Biochemist: The target is an archaeal cupin domain-containing protein, with this sequence: MKIFRYQEATEFEPIAGVRRRMLACGEKAQIVEYFLPKGTIFPLHMHPHEQTGFVERGVLRVSIGGQEYILGAGDGYYIPPNVEHSTTALEDCINVDVFSPPRDEYKDR

The starting minibinder is: HSEEEEEEERLRYILRRWIEAALINEGESISEEEMQELIDELVDMAKERYGDNPVAFLIEDGMEEVFEYVAEKLRERN

The two are predicted to dock like this:
Amino acid sequence: MKIFRYQEATEFEPIAGVRRRMLACGEKAQIVEYFLPKGTIFPLHMHPHEQTGFVERGVLRVSIGGQEYILGAGDGYYIPPNVEHSTTALEDCINVDVFSPPRDEYKDR
Amino acid sequence: HSEEEEEEERLRYILRRWIEAALINEGESISEEEMQELIDELVDMAKERYGDNPVAFLIEDGMEEVFEYVAEKLRERN
Repeated sequence: MKIFRYQEATEFEPIAGVRRRMLACGEKAQIVEYFLPKGTIFPLHMHPHEQTGFVERGVLRVSIGGQEYILGAGDGYYIPPNVEHSTTALEDCINVDVFSPPRDEYKDR
Repeated sequence: HSEEEEEEERLRYILRRWIEAALINEGESISEEEMQELIDELVDMAKERYGDNPVAFLIEDGMEEVFEYVAEKLRERN
């Protein structure tokens, strides 16, 4: 696979309020877009996939490993494997995450 | 003090955070009594599914199930 068109990406709502789109996926890395309306919480969770990302739009409160941060457009983050994290949209937010390895469950939902 | 008791405390803590997020994302609220009932029900479900390792429920698929369970319970109130 080489080109992923945004308008062809399936939008999925894994939990109430959170919208997700897989934007691209390779053998070792996967790019995923999240949209969270203001006030939406993606609660505390963890996974073995390392995650890097950034806020494209809005203001996002993140908790990573028990530390809280307020991030705005352009700010990036790194979440090591199996570190607990959560996010709360303080404004309508778009954030983009890269997972390594790819999350297989995201490839068709 | 037991390892089993500590694991159940962790399970209940995370489940509470998941239920709270689900309620906030739905724009709803419940009583503390209802909260404890939901937590007890989900703990029982985790134990039934995963036996001696109920914290295995604390994966993203489990989180999706909890959100759906809360939404279903909210619909049943009508």

Structural biologist: All the structures and effects here are computed from models of the interface, not measured.

Biochemist: What happens when the binder takes W18Y, V55K and M63I together?

Structural biologist: That candidate is predicted to bind far more weakly. In the parent sequence, W18 on the first helix rests on the target's P43 and hydrogen-bonds to the backbone of L44. M63 on the third helix nestles among the target's I15, F42, P43 and H45, while V55, in a loop, makes no lasting contact. The candidate cannot be placed reliably, and no one change can be singled out.

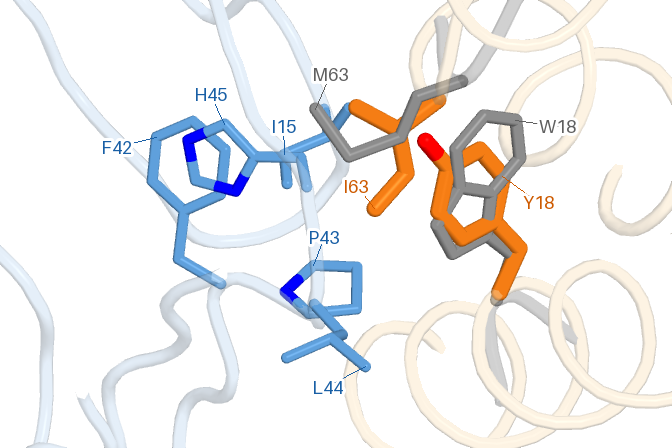
M63I and W18Y overlaid on the parent's pose near target I15, F42, P43, L44 and H45, with old side chains gray, new ones orange and target residues blue. These views use one predicted model apiece and draw its polar contacts as dashes; a bond that most other predictions lack is treated as absent in the text.

Biochemist: What about F67K?

Structural biologist: It is predicted to impair binding severely. F67, on the third helix, lies against the target's I15 and P43, and with lysine there is no trustworthy bound structure. A charged, flexible side chain is probably a poor substitute for a ring on this nonpolar patch.

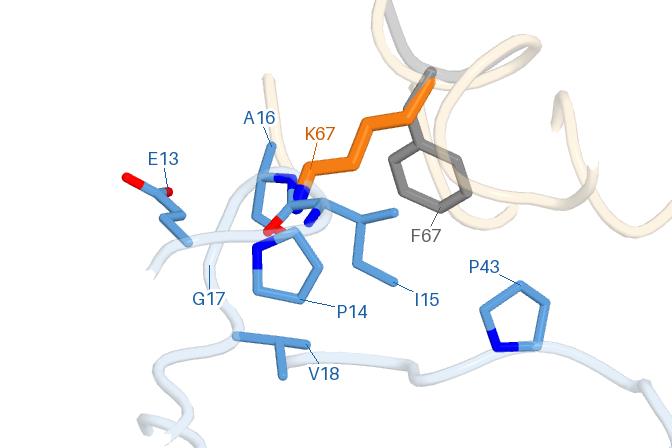
F67K overlaid on the parent's pose near target I15, A16 and P43.

Biochemist: And E60Q, on the same helix?

Structural biologist: Predicted binding is essentially unchanged. E60 forms a salt bridge with the target's R103 and both touches and hydrogen-bonds to Y106, but it also sits near the like-charged E105. Glutamine makes just a hydrogen bond to R103, so relief from repulsion may offset the lost attraction. The parent keeps E60.

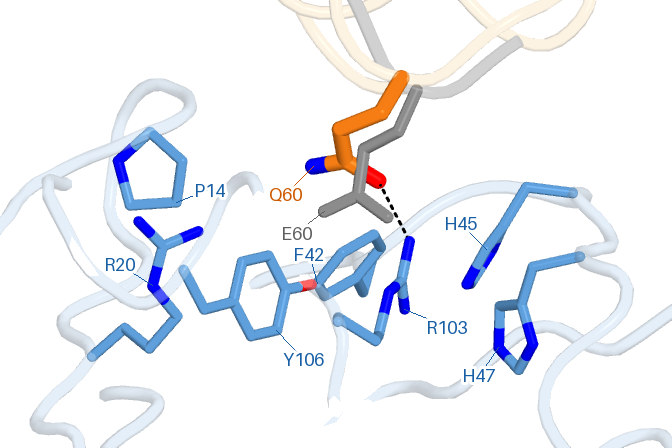
E60Q with target R20, R103 and Y106.

Biochemist: How does R10K fare?

Structural biologist: It is computed to be strongly unfavorable. R10, on the first helix, forms a salt bridge with the target's E84, and the lysine version finds no dependable pose. Lysine keeps the positive charge, and the contacts don't explain so large an effect.

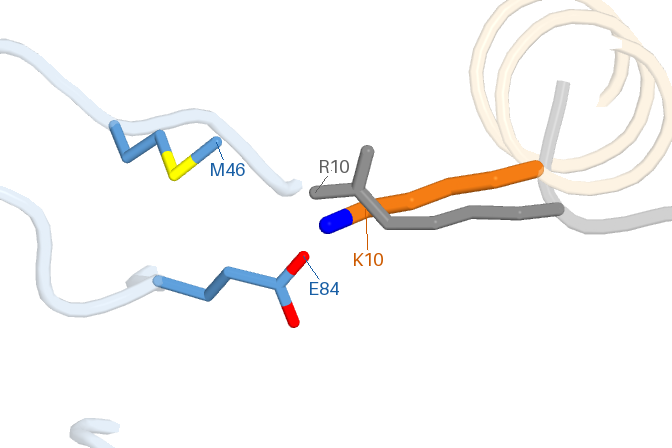
R10K with target M46 and E84.

Biochemist: What does N25S do?

Structural biologist: Binding is predicted to be much weaker. N25, on the first helix, hydrogen-bonds to the backbone of the target's A16 and I41 and leans on A16 and T40. With serine the placement becomes uncertain, plausibly because a short hydroxyl side chain cannot span both backbone sites as an amide can.

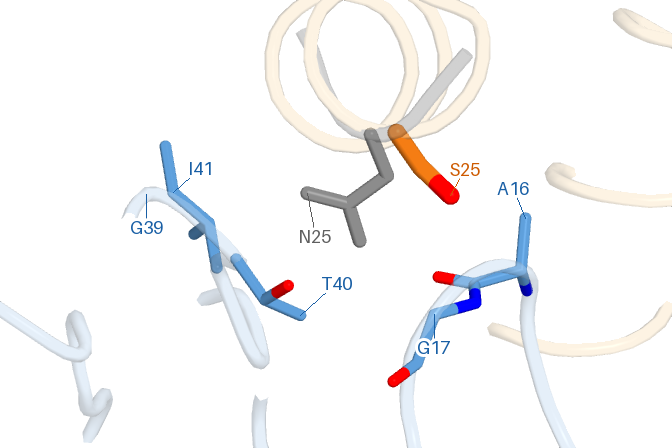
N25S overlaid on the parent's pose near target A16, T40 and I41.

Biochemist: And N25I?

Structural biologist: This too is predicted to impair binding greatly, with no convincing complex. Isoleucine is close to asparagine in size, but its side chain cannot hydrogen-bond, so it would probably cover the target's backbone groups without satisfying them.

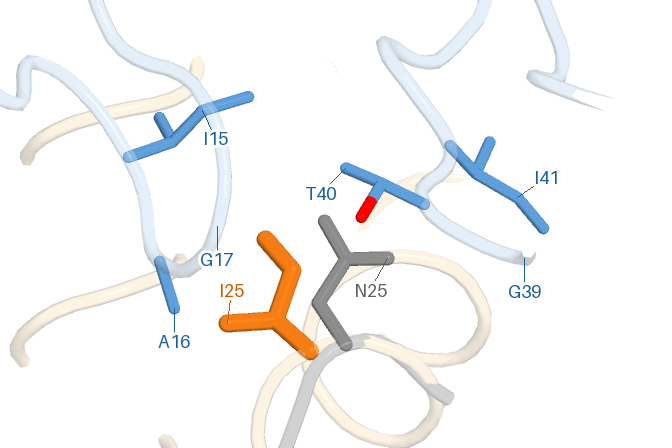
N25I overlaid on the parent's pose near target A16, T40 and I41.

Biochemist: Suppose R10K is combined with F67H and E68A.

Structural biologist: The combination is computed to be highly unfavorable, and its binding mode is unresolved. Histidine puts a smaller, more polar ring where F67 meets the target's I15 and P43, while E68 has no persistent contact to lose. R10K alone already causes a large predicted drop, so we learn little about the other two.

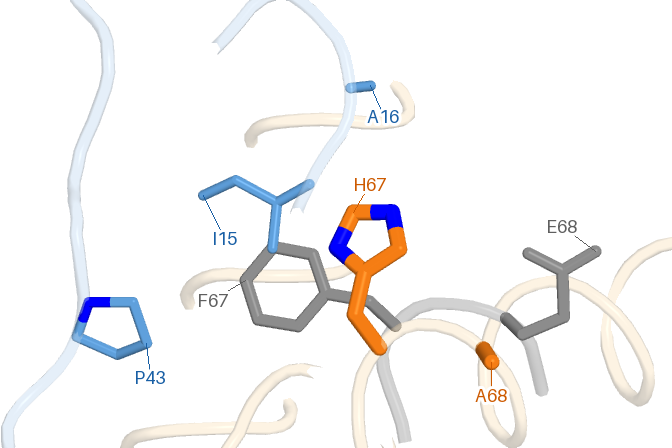
F67H and E68A with target I15, A16 and P43.

Biochemist: What about N25M?

Structural biologist: The candidate is predicted to bind much more weakly, again without a reliable pose. Methionine is long and flexible, but it offers no amide to the backbone of the target's A16 and I41. Taken with serine and isoleucine, this suggests the site needs both asparagine's reach and its hydrogen bonding.

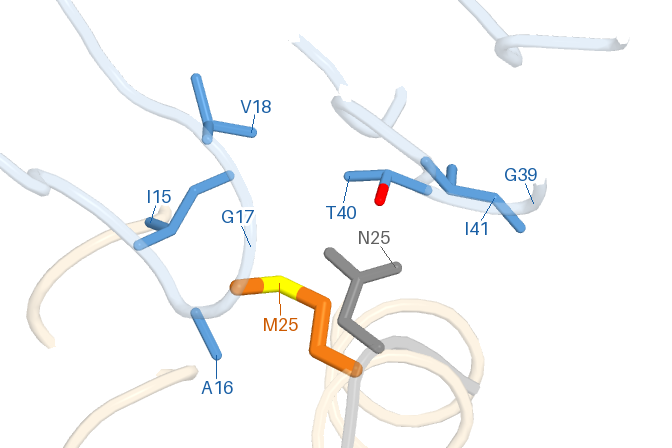
N25M overlaid on the parent's pose near target A16, T40 and I41.

Biochemist: How does W18F turn out?

Structural biologist: It is predicted to impair binding sharply, leaving the binder's position in doubt. Phenylalanine could still offer a ring to the target's P43, but it has no donor to replace tryptophan's NH. The missing hydrogen bond to the L44 backbone is the likely cause.

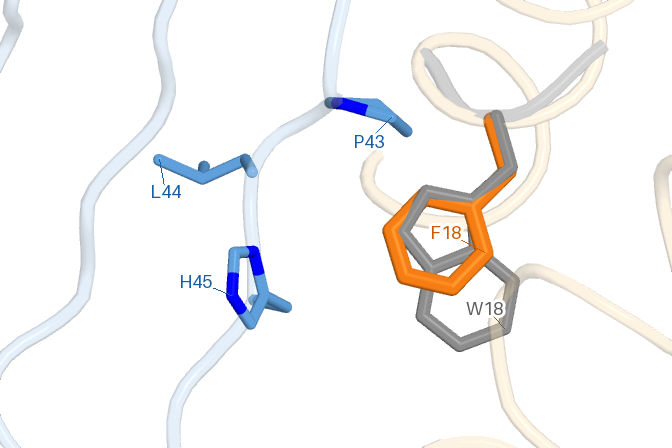
W18F overlaid on the parent's pose near target P43, L44 and H45.

Biochemist: And A21K?

Structural biologist: That change is computed to be very unfavorable. A21, on the first helix, fits against the target's I41 and P43, and the lysine candidate has no credible pose. There is probably too little room for a long, charged side chain.

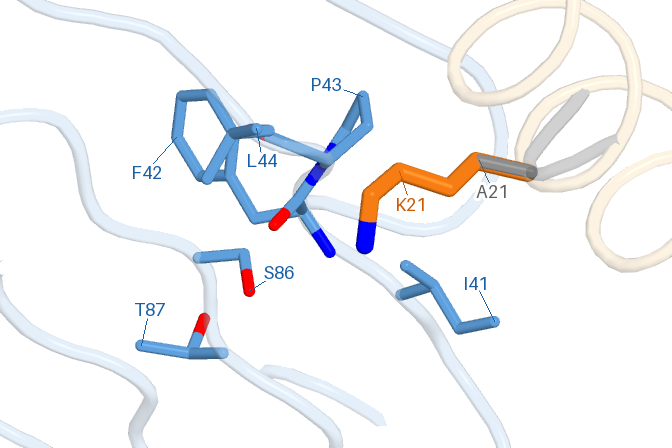
A21K overlaid on the parent's pose near target I41, F42 and P43.

Biochemist: What comes of E26Y, E60R and E64D together?

Structural biologist: They are predicted to impair binding. Y26 settles against the target's A16, which E26 only grazes, but R60 gives up the glutamate's contacts with R103 and Y106. E64 rests on the target's P14 and pairs with R109, whereas the shorter D64 merely brushes P14 and I15. The binder's D61 also loses its salt bridge to R109, and N25 its contact with T40. The lost charge pairs may outweigh the new packing, though the changes can't be separated.

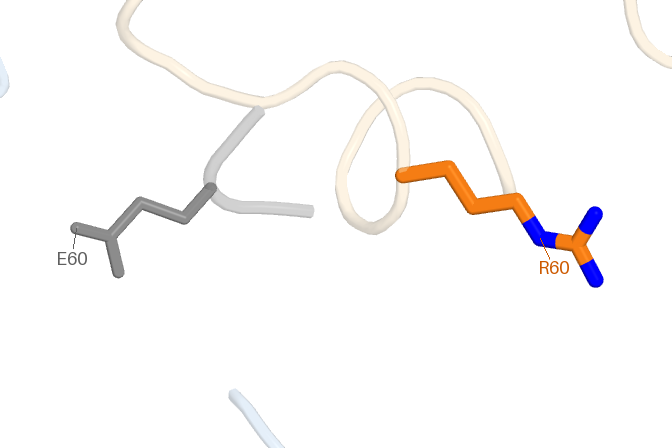
E60R with the parent binder overlaid on the new pose, and no target residue near enough to draw.

Biochemist: What about E64I alone?

Structural biologist: Much weaker binding is predicted, and no pose stands out as reliable. Isoleucine might still touch the target's P14, but it cannot pair with R109. This third-helix position seems to need glutamate's combination of length and charge.

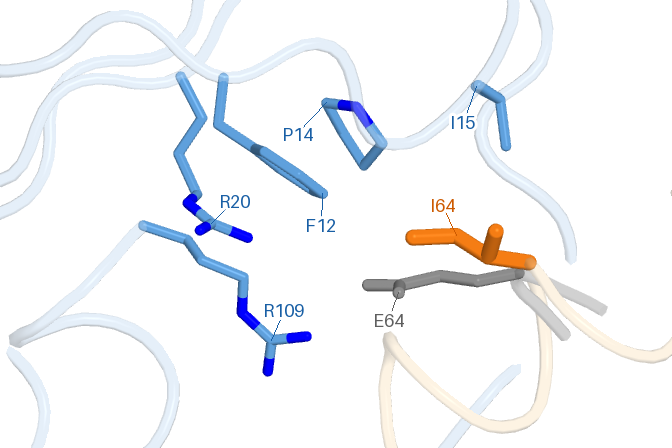
E64I with target P14, I15 and R109.

Biochemist: How do R17M, W18Y and I59S fare together?

Structural biologist: This candidate is predicted to bind more tightly and becomes the parent sequence. R17 only skims the target's P43, whereas M17 lies against L44, a good nonpolar match. Y18 keeps both the P43 contact and the hydrogen bond to the L44 backbone, consistent with its hydroxyl supplying the donor that phenylalanine lacks.

In the binder's loop, S59 lightly touches the target's H45 and M46, where I59 had no regular contact, and L58 now meets L44 and E84. The binder's E60 is also no longer close to the target's E105. The credit belongs to the set as a whole.

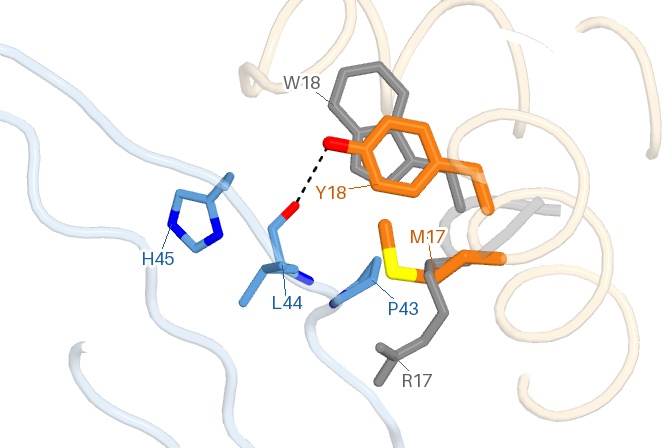
W18Y and R17M with target P43, L44 and H45.

Biochemist: What does L58F do in that loop?

Structural biologist: It is computed to be about neutral, so L58 stays. Both side chains contact the target's L44, H45, M46 and E84, so the ring reaches nothing new. The binder's E60 also ends up near the target's E105 again.

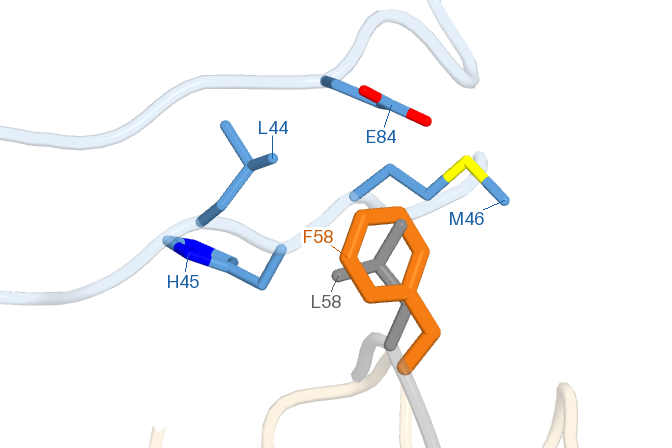
L58F with target L44, H45, M46 and E84.

Biochemist: And V55K by itself?

Structural biologist: It is predicted to improve binding and is carried forward. Valine has no stable contact, but lysine reaches the target's M46, probably using its long hydrocarbon stem. With W18Y and V55K both now accommodated, M63I becomes the main suspect in the first candidate, although the surrounding sequence differs.

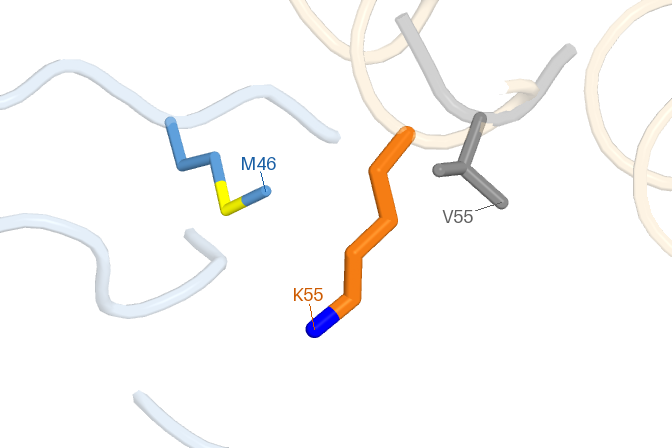
V55K with target M46.

Biochemist: What happens with L58F, E60D and D61V?

Structural biologist: Together they are computed to be strongly unfavorable. F58 still covers the target's L44 and E84 but lacks L58's backbone hydrogen bond to M46. D60 keeps the R103 salt bridge and Y106 hydrogen bond, yet loses the packing on Y106 and a salt bridge that E60 makes with the target's R20 in this parent. It also lies near the like-charged E105.

V61 drops a faint contact with the target's R109, while K55 comes away from M46 and M63 from H45. L58F alone was roughly neutral in an earlier parent, which points toward the other changes or the combination.

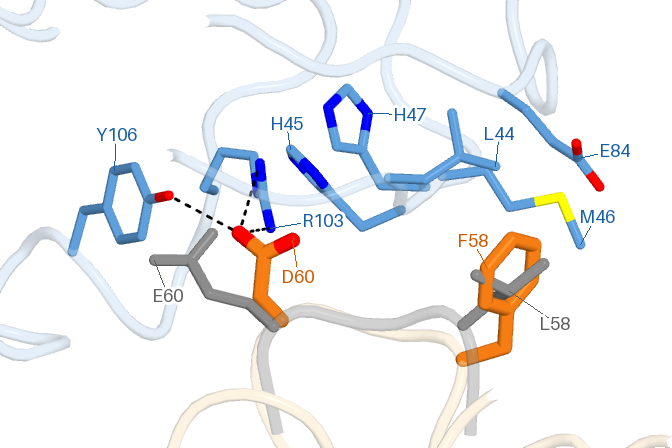
E60D and L58F with target L44, M46, E84, R103 and Y106.

Biochemist: What about F67Y?

Structural biologist: It is predicted to impair binding greatly, and the complex can't be modelled with certainty. The ring remains, so the added hydroxyl may be crowded or left without a partner near the target's I15 and P43. As with lysine, this patch appears to dislike polar groups.

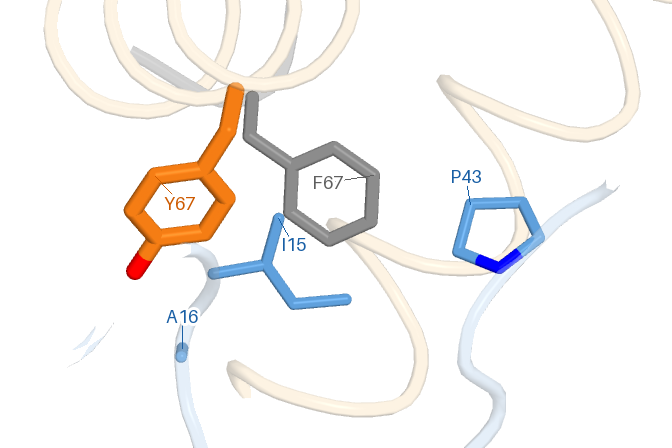
F67Y with target I15, A16 and P43.

Biochemist: And M17P, M63E and E64Q together?

Structural biologist: The candidate is predicted to bind far more weakly, with no well-defined pose. Proline could distort the first helix and remove M17's contact with the target's L44. E63 would push a charge toward the largely nonpolar I15, F42 and P43, and Q64 cannot form a salt bridge with R109. Any of these could contribute.

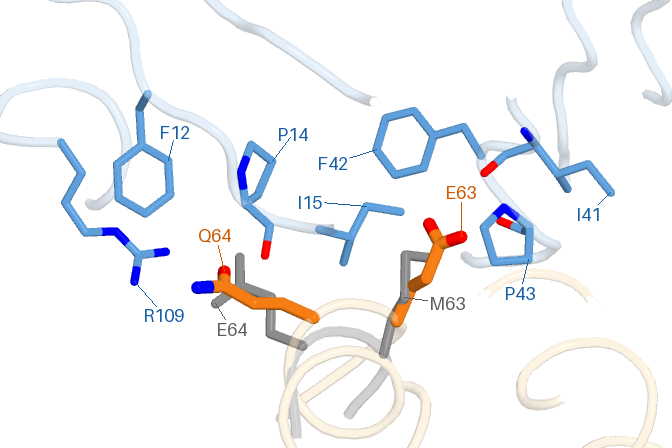
M63E and E64Q overlaid on the parent's pose near target I15, F42, P43 and R109.

Biochemist: How does R10L fare?

Structural biologist: It is computed to be favorable and joins the parent sequence. Leucine gives up the salt bridge with the target's E84 and makes no consistent contact, and the binder's E60 loses its pairing with R20. The contacts don't explain the gain, though leucine may suit the binder's own helix. The E84 salt bridge is evidently dispensable here, so its loss is a doubtful explanation for R10K.

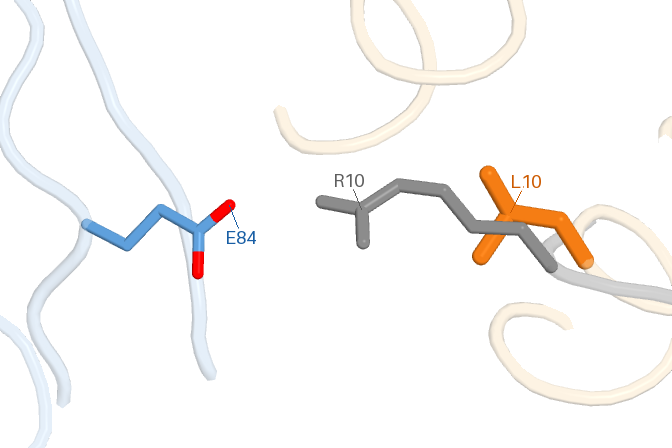
R10L with target E84.

Biochemist: Which design comes out best overall?

Structural biologist: The one carrying R10L, R17M, W18Y, V55K and I59S. It is predicted to bind far more tightly than the start, with a confidently modelled interface. Its sequence is: HSEEEEEEELLRYILRMYIEAALINEGESISEEEMQELIDELVDMAKERYGDNPKAFLSEDGMEEVFEYVAEKLRERN

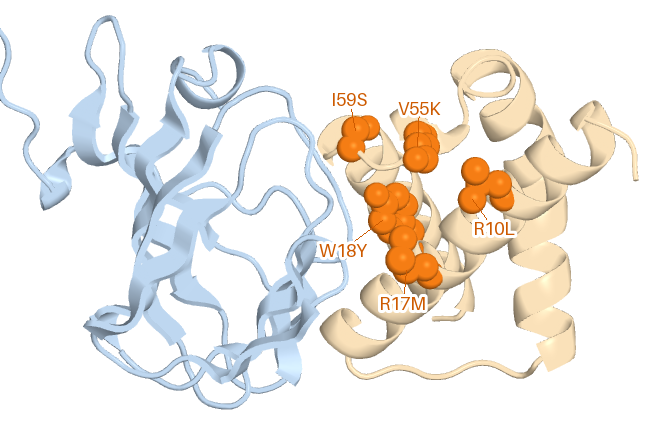
The final complex, with the target pale blue, the binder pale orange and the side chains that differ from the start as orange spheres.

Biochemist: So what does this target want from a binder?

Structural biologist: The predictions favor nonpolar cover for the target's I15 and its stretch from I41 to M46. That comes from the binder's M17, a small A21, I24, M63 and an unmodified phenyl ring at 67, with L58 and the long K55 reaching in from the loop. They also favor hydrogen bonds to the target's backbone, from asparagine at 25 and an aromatic donor, tyrosine or tryptophan, at 18.

On the third helix, glutamate at 64 suits the target's R109, and glutamate or glutamine at 60 suits R103. Position 10 does well with leucine and needs no target contact. The predictions argue against lysine at 10 or 21, polar groups at 67, a ring without a donor at 18 and losing the amide at 25. They also disfavor losing the charge at 64 and, less certainly, replacing M63 or shortening the glutamates at 60 and 64.